Target, an HTH marR-type domain-containing protein: MEPETFPEELADALVGVQRLIRRRLRREMPDPRLRGAEAELLRLVVTRPGVGISDAAKDLGLAANSVSTLVNQLARAGYLVRETDPADRRAARLLPTPAAGARLREWRRRRADLVRRQVSRLDEADREALHAAIPALRKLADALHEEAEES

Starting nanobody, numbered sequentially along the chain: QVQLQESGGGLVQAGGSLRLSCTTSGFTSSKVILSWFRQAPGEEREFVGAIFLDDGSTYYADSVKGRFTISRDNAKNTFYLQMNSLKTEDTAVYYCAALELKEDKSDDLVLSGYWGQGTQVTVSS

The two are predicted to dock like this:
Amino acid sequence: MEPETFPEELADALVGVQRLIRRRLRREMPDPRLRGAEAELLRLVVTRPGVGISDAAKDLGLAANSVSTLVNQLARAGYLVRETDPADRRAARLLPTPAAGARLREWRRRRADLVRRQVSRLDEADREALHAAIPALRKLADALHEEAEES
Amino acid sequence: QVQLQESGGGLVQAGGSLRLSCTTSGFTSSKVILSWFRQAPGEEREFVGAIFLDDGSTYYADSVKGRFTISRDNAKNTFYLQMNSLKTEDTAVYYCAALELKEDKSDDLVLSGYWGQGTQVTVSS
Repeated sequence: MEPETFPEELADALVGVQRLIRRRLRREMPDPRLRGAEAELLRLVVTRPGVGISDAAKDLGLAANSVSTLVNQLARAGYLVRETDPADRRAARLLPTPAAGARLREWRRRRADLVRRQVSRLDEADREALHAAIPALRKLADALHEEAEES
Repeated sequence: QVQLQESGGGLVQAGGSLRLSCTTSGFTSSKVILSWFRQAPGEEREFVGAIFLDDGSTYYADSVKGRFTISRDNAKNTFYLQMNSLKTEDTAVYYCAALELKEDKSDDLVLSGYWGQGTQVTVSS
């Protein structure tokens, strides 16, 4: 048994599930303002207020002009604003508005509905395994959060 | 319960200065974005500027950069909009606003948004 296989497999599985959820939400929601990428961008901006479009694009794995399009959509909807640099539009800094909370909760609800539908298609053993793993995943999240607080 | 109260609006001649205040209370988190928005008659609310409470960073709309400054007095739970070199197009109702971020244990975010009642600023030519 290889002692390092499980942590690497866990990391790959978590990243993979998150990416597939985002991709599925994008495909299933014809309104671009309801896509998962909009939720991820808004969440990023809320956690890193002032983030630039180039840095947001790197974090999200998107082209900068795709992020700029999402920013325009969220700004028109009143969920974020940008402080623009007249000399370089790519240097714009992104800020959430007070309305962002309700919008982000809506996207979380839609994501939860998607996951619920997919989990209902799993057999009972797989559903039970995922359910039993939640407390351990929460402890891992707590440990990661505490390390970030100490830095 | 979070409360926001603006004050300091009034009538001022173009080229003049005015300082708005927003007294805040009731936040339970240090991760708060305090901001100013304005709304001229017949227009949508427009972002003016913001200050982040946790690191003091400030951000401004292009139309006000170099003329407006946001600052905060932690001891009085008040933040300010200093408006200099005022123009007639700065005439609007000015709103303070807040976005409070609380983190859940599982990286979930709880966001609460608040608006003040507004204060009128009128810039005469």

All structures and effects on binding described here were computed, not measured, and may be mistaken.

## Design 1: L99E + S106G

In the binder's CDR3, L99 rested on target P96 and T97, while S106 had no stable partner. Predicted affinity fell, and the starting design remained the incumbent. The variant could not be placed reliably on the target. Burying a charge beside proline may have been costly, though glycine could also have loosened the loop.

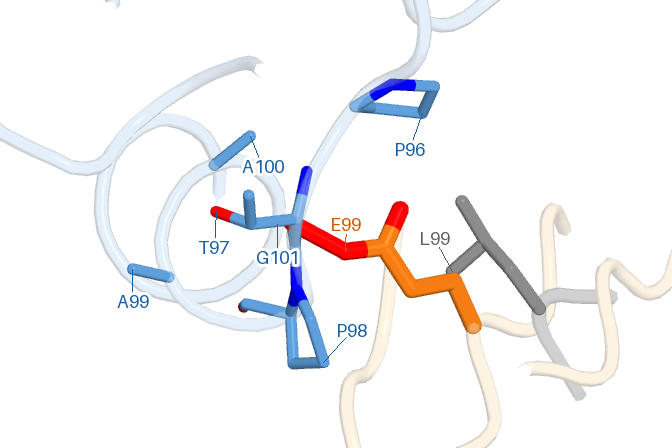
L99E near target P96, T97 and P98, with the old side chain gray, the new one orange and target residues blue. The close-ups each come from a single predicted structure, whose polar contacts are dashed; the text goes by what most predictions agree on, which may be fewer bonds.

## Design 2: K105Y

K105 in CDR3 only grazed target A141 and D142. With tyrosine there, predicted affinity was essentially unchanged. The ring lay against target A141, apparently adding too little to matter, and the mutation was not kept.

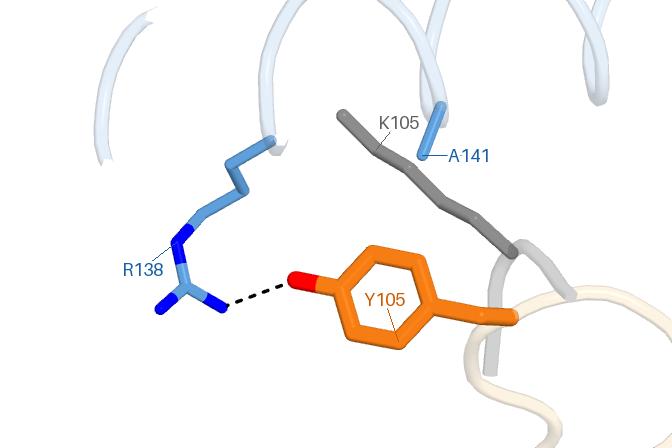
K105Y near target R138 and A141, with the old binder superimposed on the new pose.

## Design 3: T58Q + L111M

T58 in CDR2 brushed target R93, and L111 in CDR3 sat against target V46, A100 and G101. The calculation disfavored the pair. It gave no dependable binding geometry, so the loss could not be traced to either longer side chain.

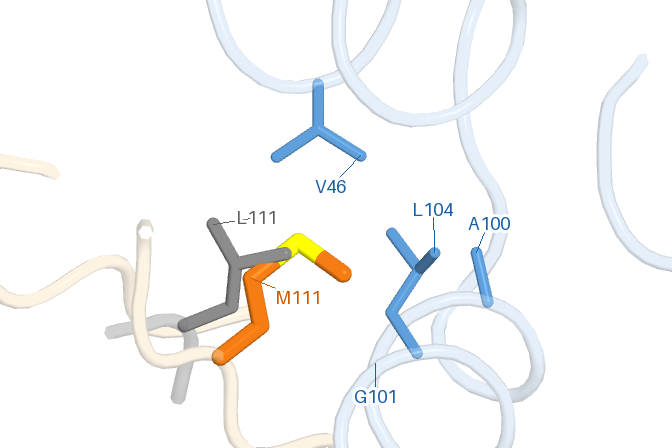
L111M among target V46, A100, G101 and L104.

## Design 4: L99Y + L101F

Two CDR3 leucines became aromatic: L99, which touched target P96 and T97, and L101, which touched target V46. Predicted affinity dropped, and the arrangement of the complex was uncertain. Tyrosine may have been too bulky for position 99, but neither mutation was tried alone.

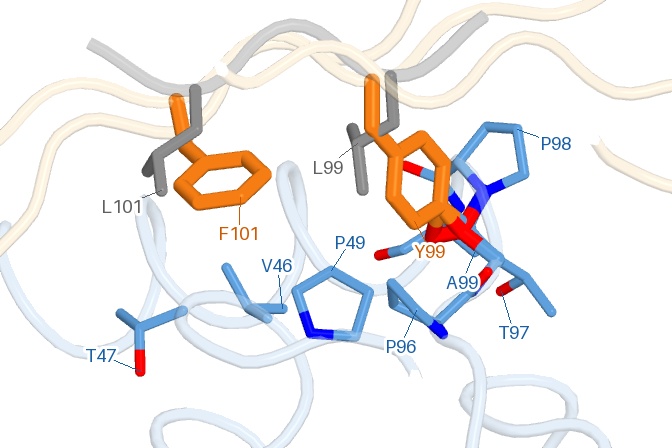
L99Y + L101F near target V46, T47, P96 and T97.

## Design 5: A98M + L111A

In CDR3, A98 lightly touched target P98, while L111 met target V46, A100 and G101. Predicted affinity rose sharply, and this design became the incumbent. M98 still only skimmed target P98, whereas the A111 backbone formed a hydrogen bond to target R105. A smaller residue at 111 may have let the loop settle against the target helix, although this comparison did not separate the mutations.

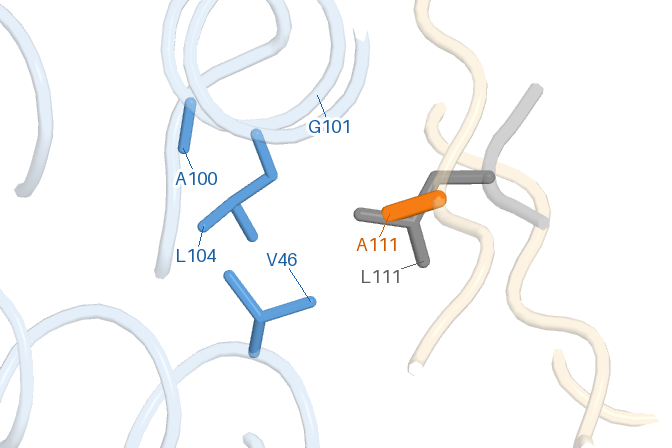
L111A beside target V46, A100, G101 and L104.

## Design 6: G113F

G113, late in CDR3, made glancing contact with target P98 and R105. Phenylalanine was strongly disfavored by the calculation, and no reliable complex emerged. The ring probably lacked room, or the loop needed a backbone shape that glycine adopts more easily.

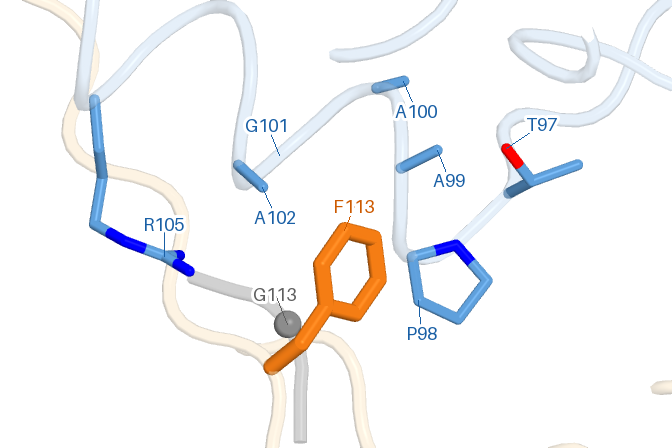
G113F near target P98, G101, A102 and R105.

## Design 7: D104E + K105Y

In the incumbent's CDR3, D104 formed a salt bridge with target R108, and K105 had no lasting contact. The calculation showed no clear preference, so the incumbent stayed. Neither new residue engaged the target steadily, suggesting that this salt bridge contributed little.

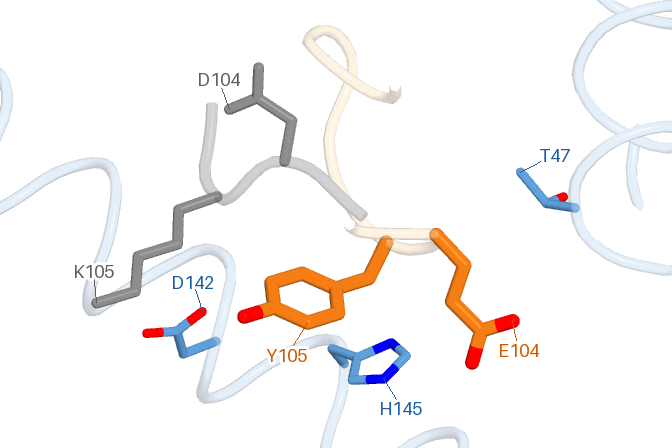
D104E + K105Y with target T47, D142 and H145, the old binder overlaid on the new pose.

## Design 8: Y59S

Y59 in CDR2 lay across E83, R93 and L95 on the target's strands. Predicted affinity fell steeply with serine. S59 hydrogen-bonded to target E83, while binder A97 gained contact with target P98 and binder D108 a salt bridge with target R108. These additions apparently could not replace the broad surface of the ring.

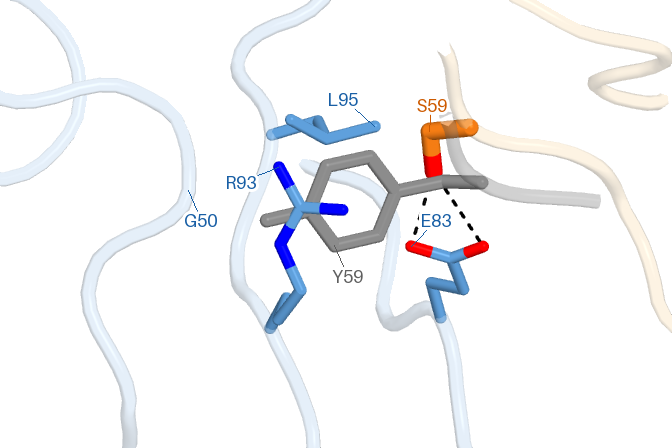
Y59S facing target G50, E83, R93 and L95.

## Design 9: Y59D

Aspartate next replaced the tyrosine covering target E83, R93 and L95. The calculation heavily disfavored it and could not position the binder with confidence. Beyond the lost ring, repulsion from target E83 may have offset any attraction to target R93.

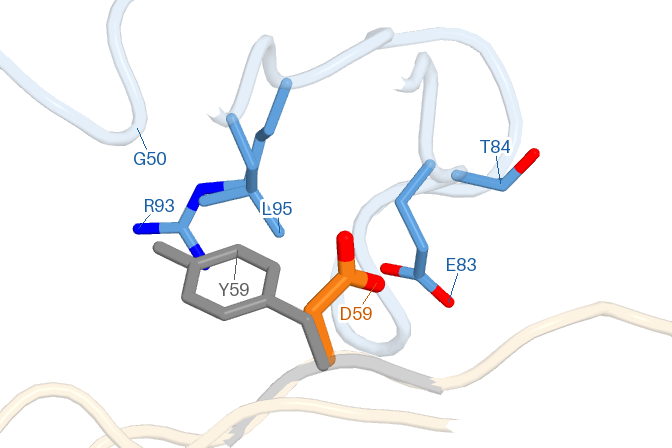
Y59D near target E83, R93 and L95, with the variant superimposed on the earlier design's pose.

## Design 10: Y59Q

Glutamine, longer and uncharged, took the place of Y59 over the same three target residues. Again predicted affinity fell a long way, with no trustworthy geometry to inspect. Together, the three polar replacements suggested that this patch needed a large, flat side chain more than a hydrogen-bonding group.

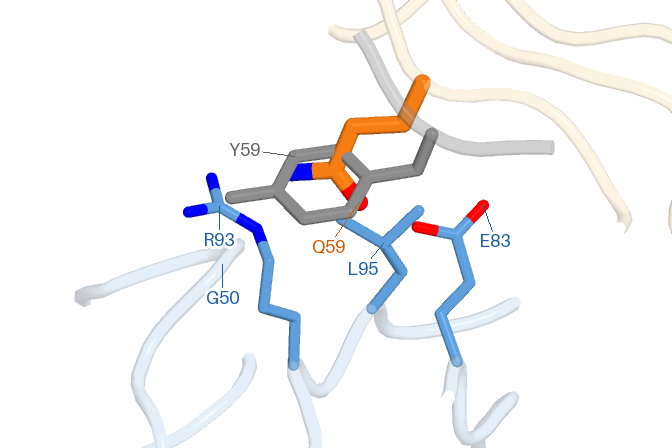
Y59Q beside target G50, E83, R93 and L95.

## Design 11: L99W + Y114Q

In CDR3, L99 leaned on target P96, and Y114 had marginal contact with target P98. A large fall in predicted affinity followed, and the binding mode was unresolved. Crowding by tryptophan was plausible, as was a loss of loop support from Y114.

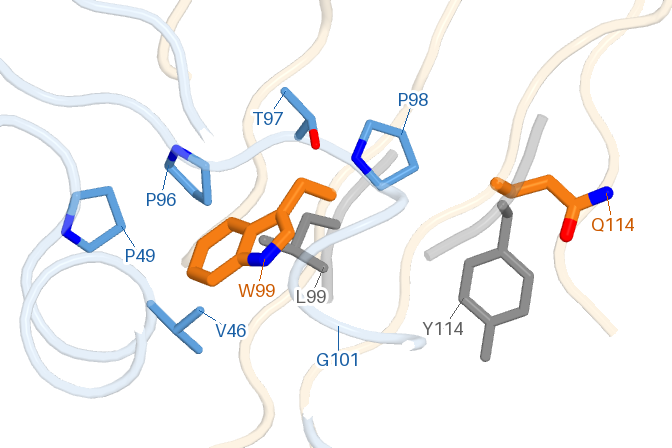
L99W + Y114Q near target P49, P96 and P98.

## Design 12: G113W

Tryptophan replaced the CDR3 glycine that skirted target P98 and R105. The calculation strongly disfavored this design and found no convincing placement for it. As with phenylalanine, the likely cause was too little space or a strained backbone.

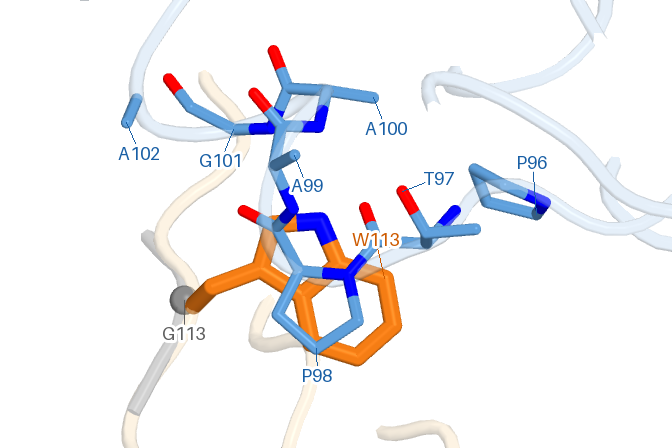
G113W along target P96 to A102, with the variant overlaid on the earlier design's pose.

## Design 13: S106Y

S106 in CDR3 had no consistent contact with the target. Tyrosine raised predicted affinity and was carried forward in the new incumbent. Y106 settled against target A141, while binder D107 gained a hydrogen bond to target H145 and binder D108 a salt bridge with target R108. The ring probably reached a helix surface that serine could not, steadying its neighbors too.

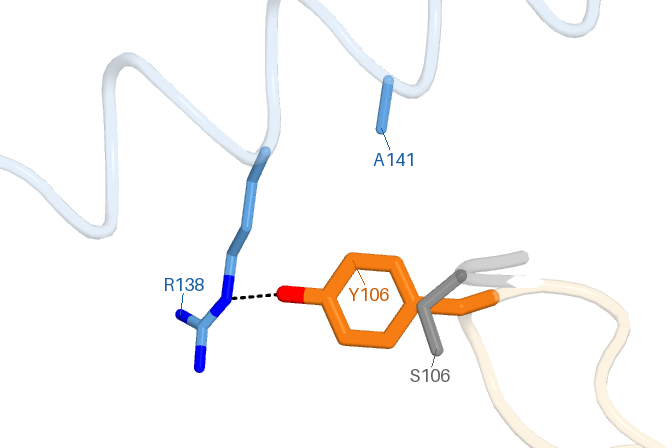
S106Y next to target R138 and A141.

## Design 14: F52M + S57E

In CDR2, F52 rested on target P49, and S57 just reached target R93. Predicted affinity held about level, and neither mutation was kept. M52 preserved the proline contact, and E57 formed a salt bridge with target R93. That bridge may have gained little over interactions with water, or the two mutations may have offset each other.

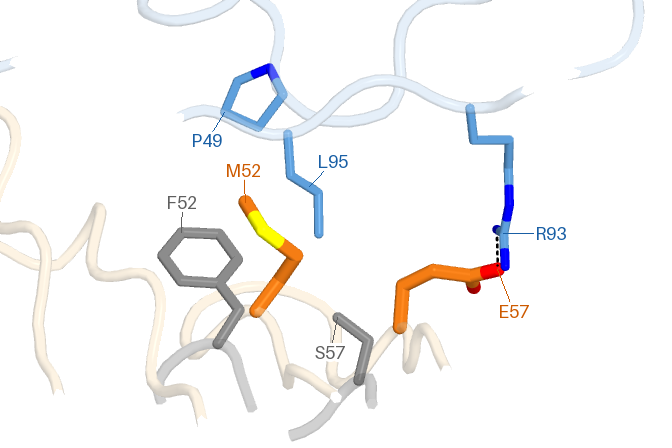
F52M + S57E near target P49, R93 and L95.

## Design 15: K105Y + Y106E

Binder K105 now brushed target R138, and Y106 lay on target A141. This pair was heavily disfavored by the calculation. Y105 hydrogen-bonded to target D142, E106 formed a salt bridge with target R108, and framework F47 gained contact with target L95. However, hydrogen bonds from the binder's T58 backbone to target R93 and from its D107 to target H145 disappeared. K105Y had been neutral in earlier backgrounds, so losing Y106 was a plausible cause, though it was not isolated.

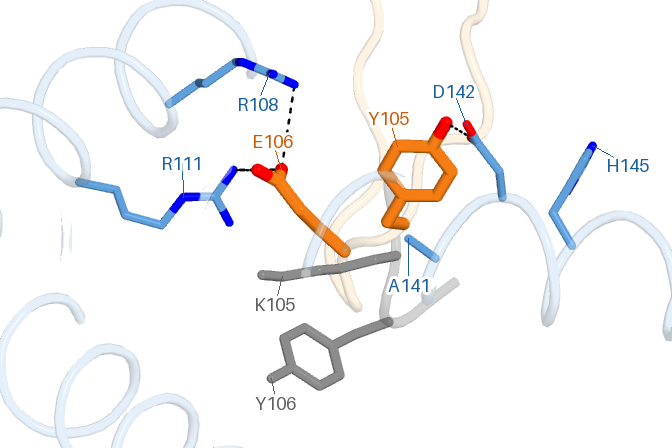
K105Y + Y106E near target R108, A141, D142 and H145, with the old binder superimposed on the new pose.

## Design 16: D108W

D108 in CDR3 formed salt bridges with target R43, R108 and R111. Predicted affinity hardly moved with tryptophan, and the incumbent stood. W108 only grazed target R43, while binder D107 traded its hydrogen bond to target H145 for a salt bridge with that arginine. The neighboring aspartate may thus have partly covered for the missing charge.

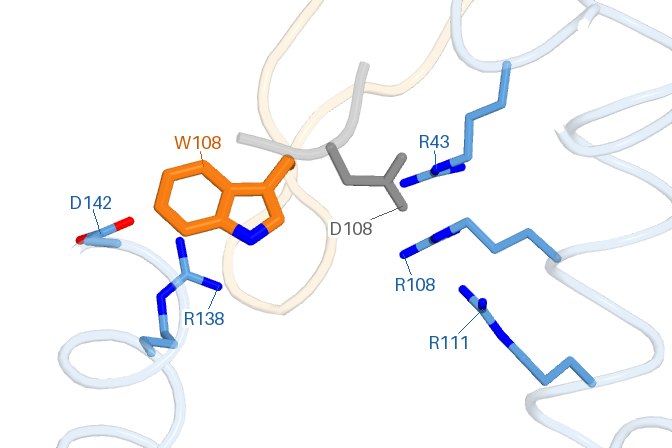
D108W near target R43, R108 and R111.

## Design 17: M98A

Binder M98, in slight contact with target P98, reverted to alanine. The calculation rated the two about equally, so M98 stayed. A98 touched the proline just as lightly, and binder L101 lost its contact with target V46. Methionine appeared dispensable, pointing to L111A as the main source of the gain in design 5.

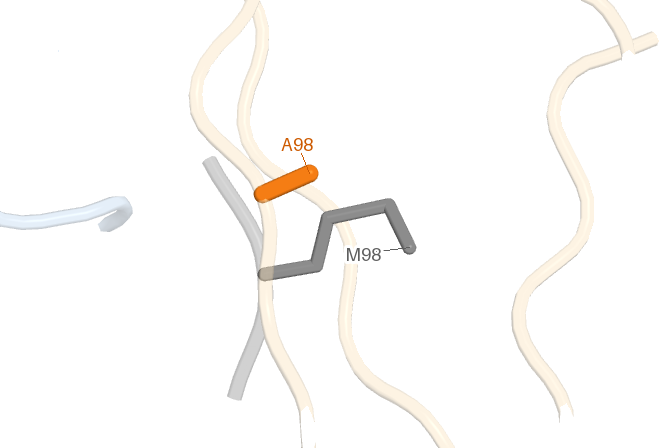
M98A, with no target residue near enough to be shown.

## Design 18: L101W

L101 in CDR3 sat against target V46. Tryptophan was favored by the calculation, making this design the incumbent. W101 covered target V46 and T47 and hydrogen-bonded to the V46 backbone, so the indole probably helped through both its broad face and its NH group. Binder F47, A97 and L99 gained contacts with target L95, P98 and G101, respectively. The bond from the A111 backbone to target R105 was lost, suggesting that it was not essential.

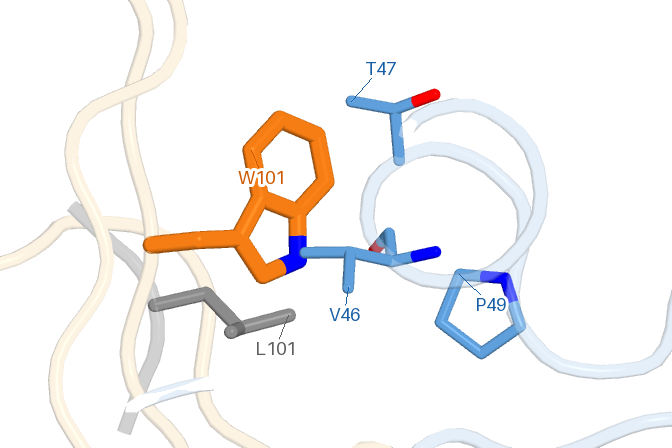
L101W beside target V46, T47 and P49.

## The final design

Design 18 was the best overall, carrying A98M + L101W + S106Y + L111A. Its predicted affinity was far above that of the start, and its interface was modelled with confidence.

Final sequence: QVQLQESGGGLVQAGGSLRLSCTTSGFTSSKVILSWFRQAPGEEREFVGAIFLDDGSTYYADSVKGRFTISRDNAKNTFYLQMNSLKTEDTAVYYCAMLEWKEDKYDDLVASGYWGQGTQVTVSS

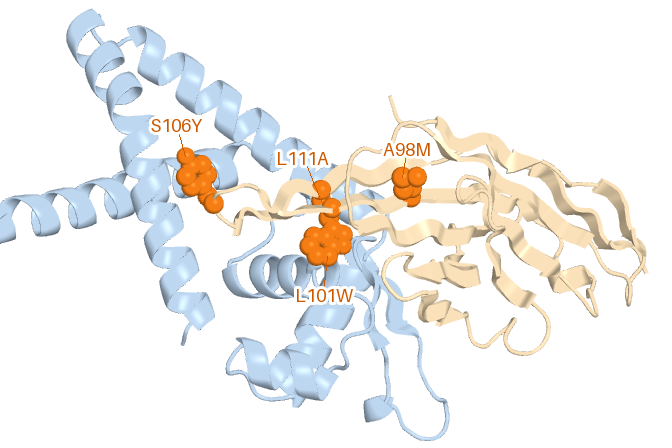
The whole final complex, with the target pale blue, the binder pale orange and side chains that differ from the start as orange spheres.

## What the predictions favored

The predictions favored aromatic side chains at three binder positions: Y59 across target E83, R93 and L95, W101 on target V46 and T47, and Y106 against target R138 and A141. A largely nonpolar surface formed by binder I33, F37, F47, F52, L99 and W115 covered target P49, V81, L95, P96 and P98, although most of those binder positions were never varied.

Small residues were preferred beside the target helix running from P98 to R105, namely alanine at binder position 111 and glycine at 113. Leucine was the safest choice at 99, with the caveat that every disfavored replacement there came with a second mutation.

Binder D104 and D108 complemented the target's arginines, but designs that added or removed salt bridges often left predicted affinity about level. The changes to avoid, by these predictions, were smaller polar residues at 59, large rings at 113 and, less certainly, charge or extra bulk at 99 and an acid in place of the ring at 106.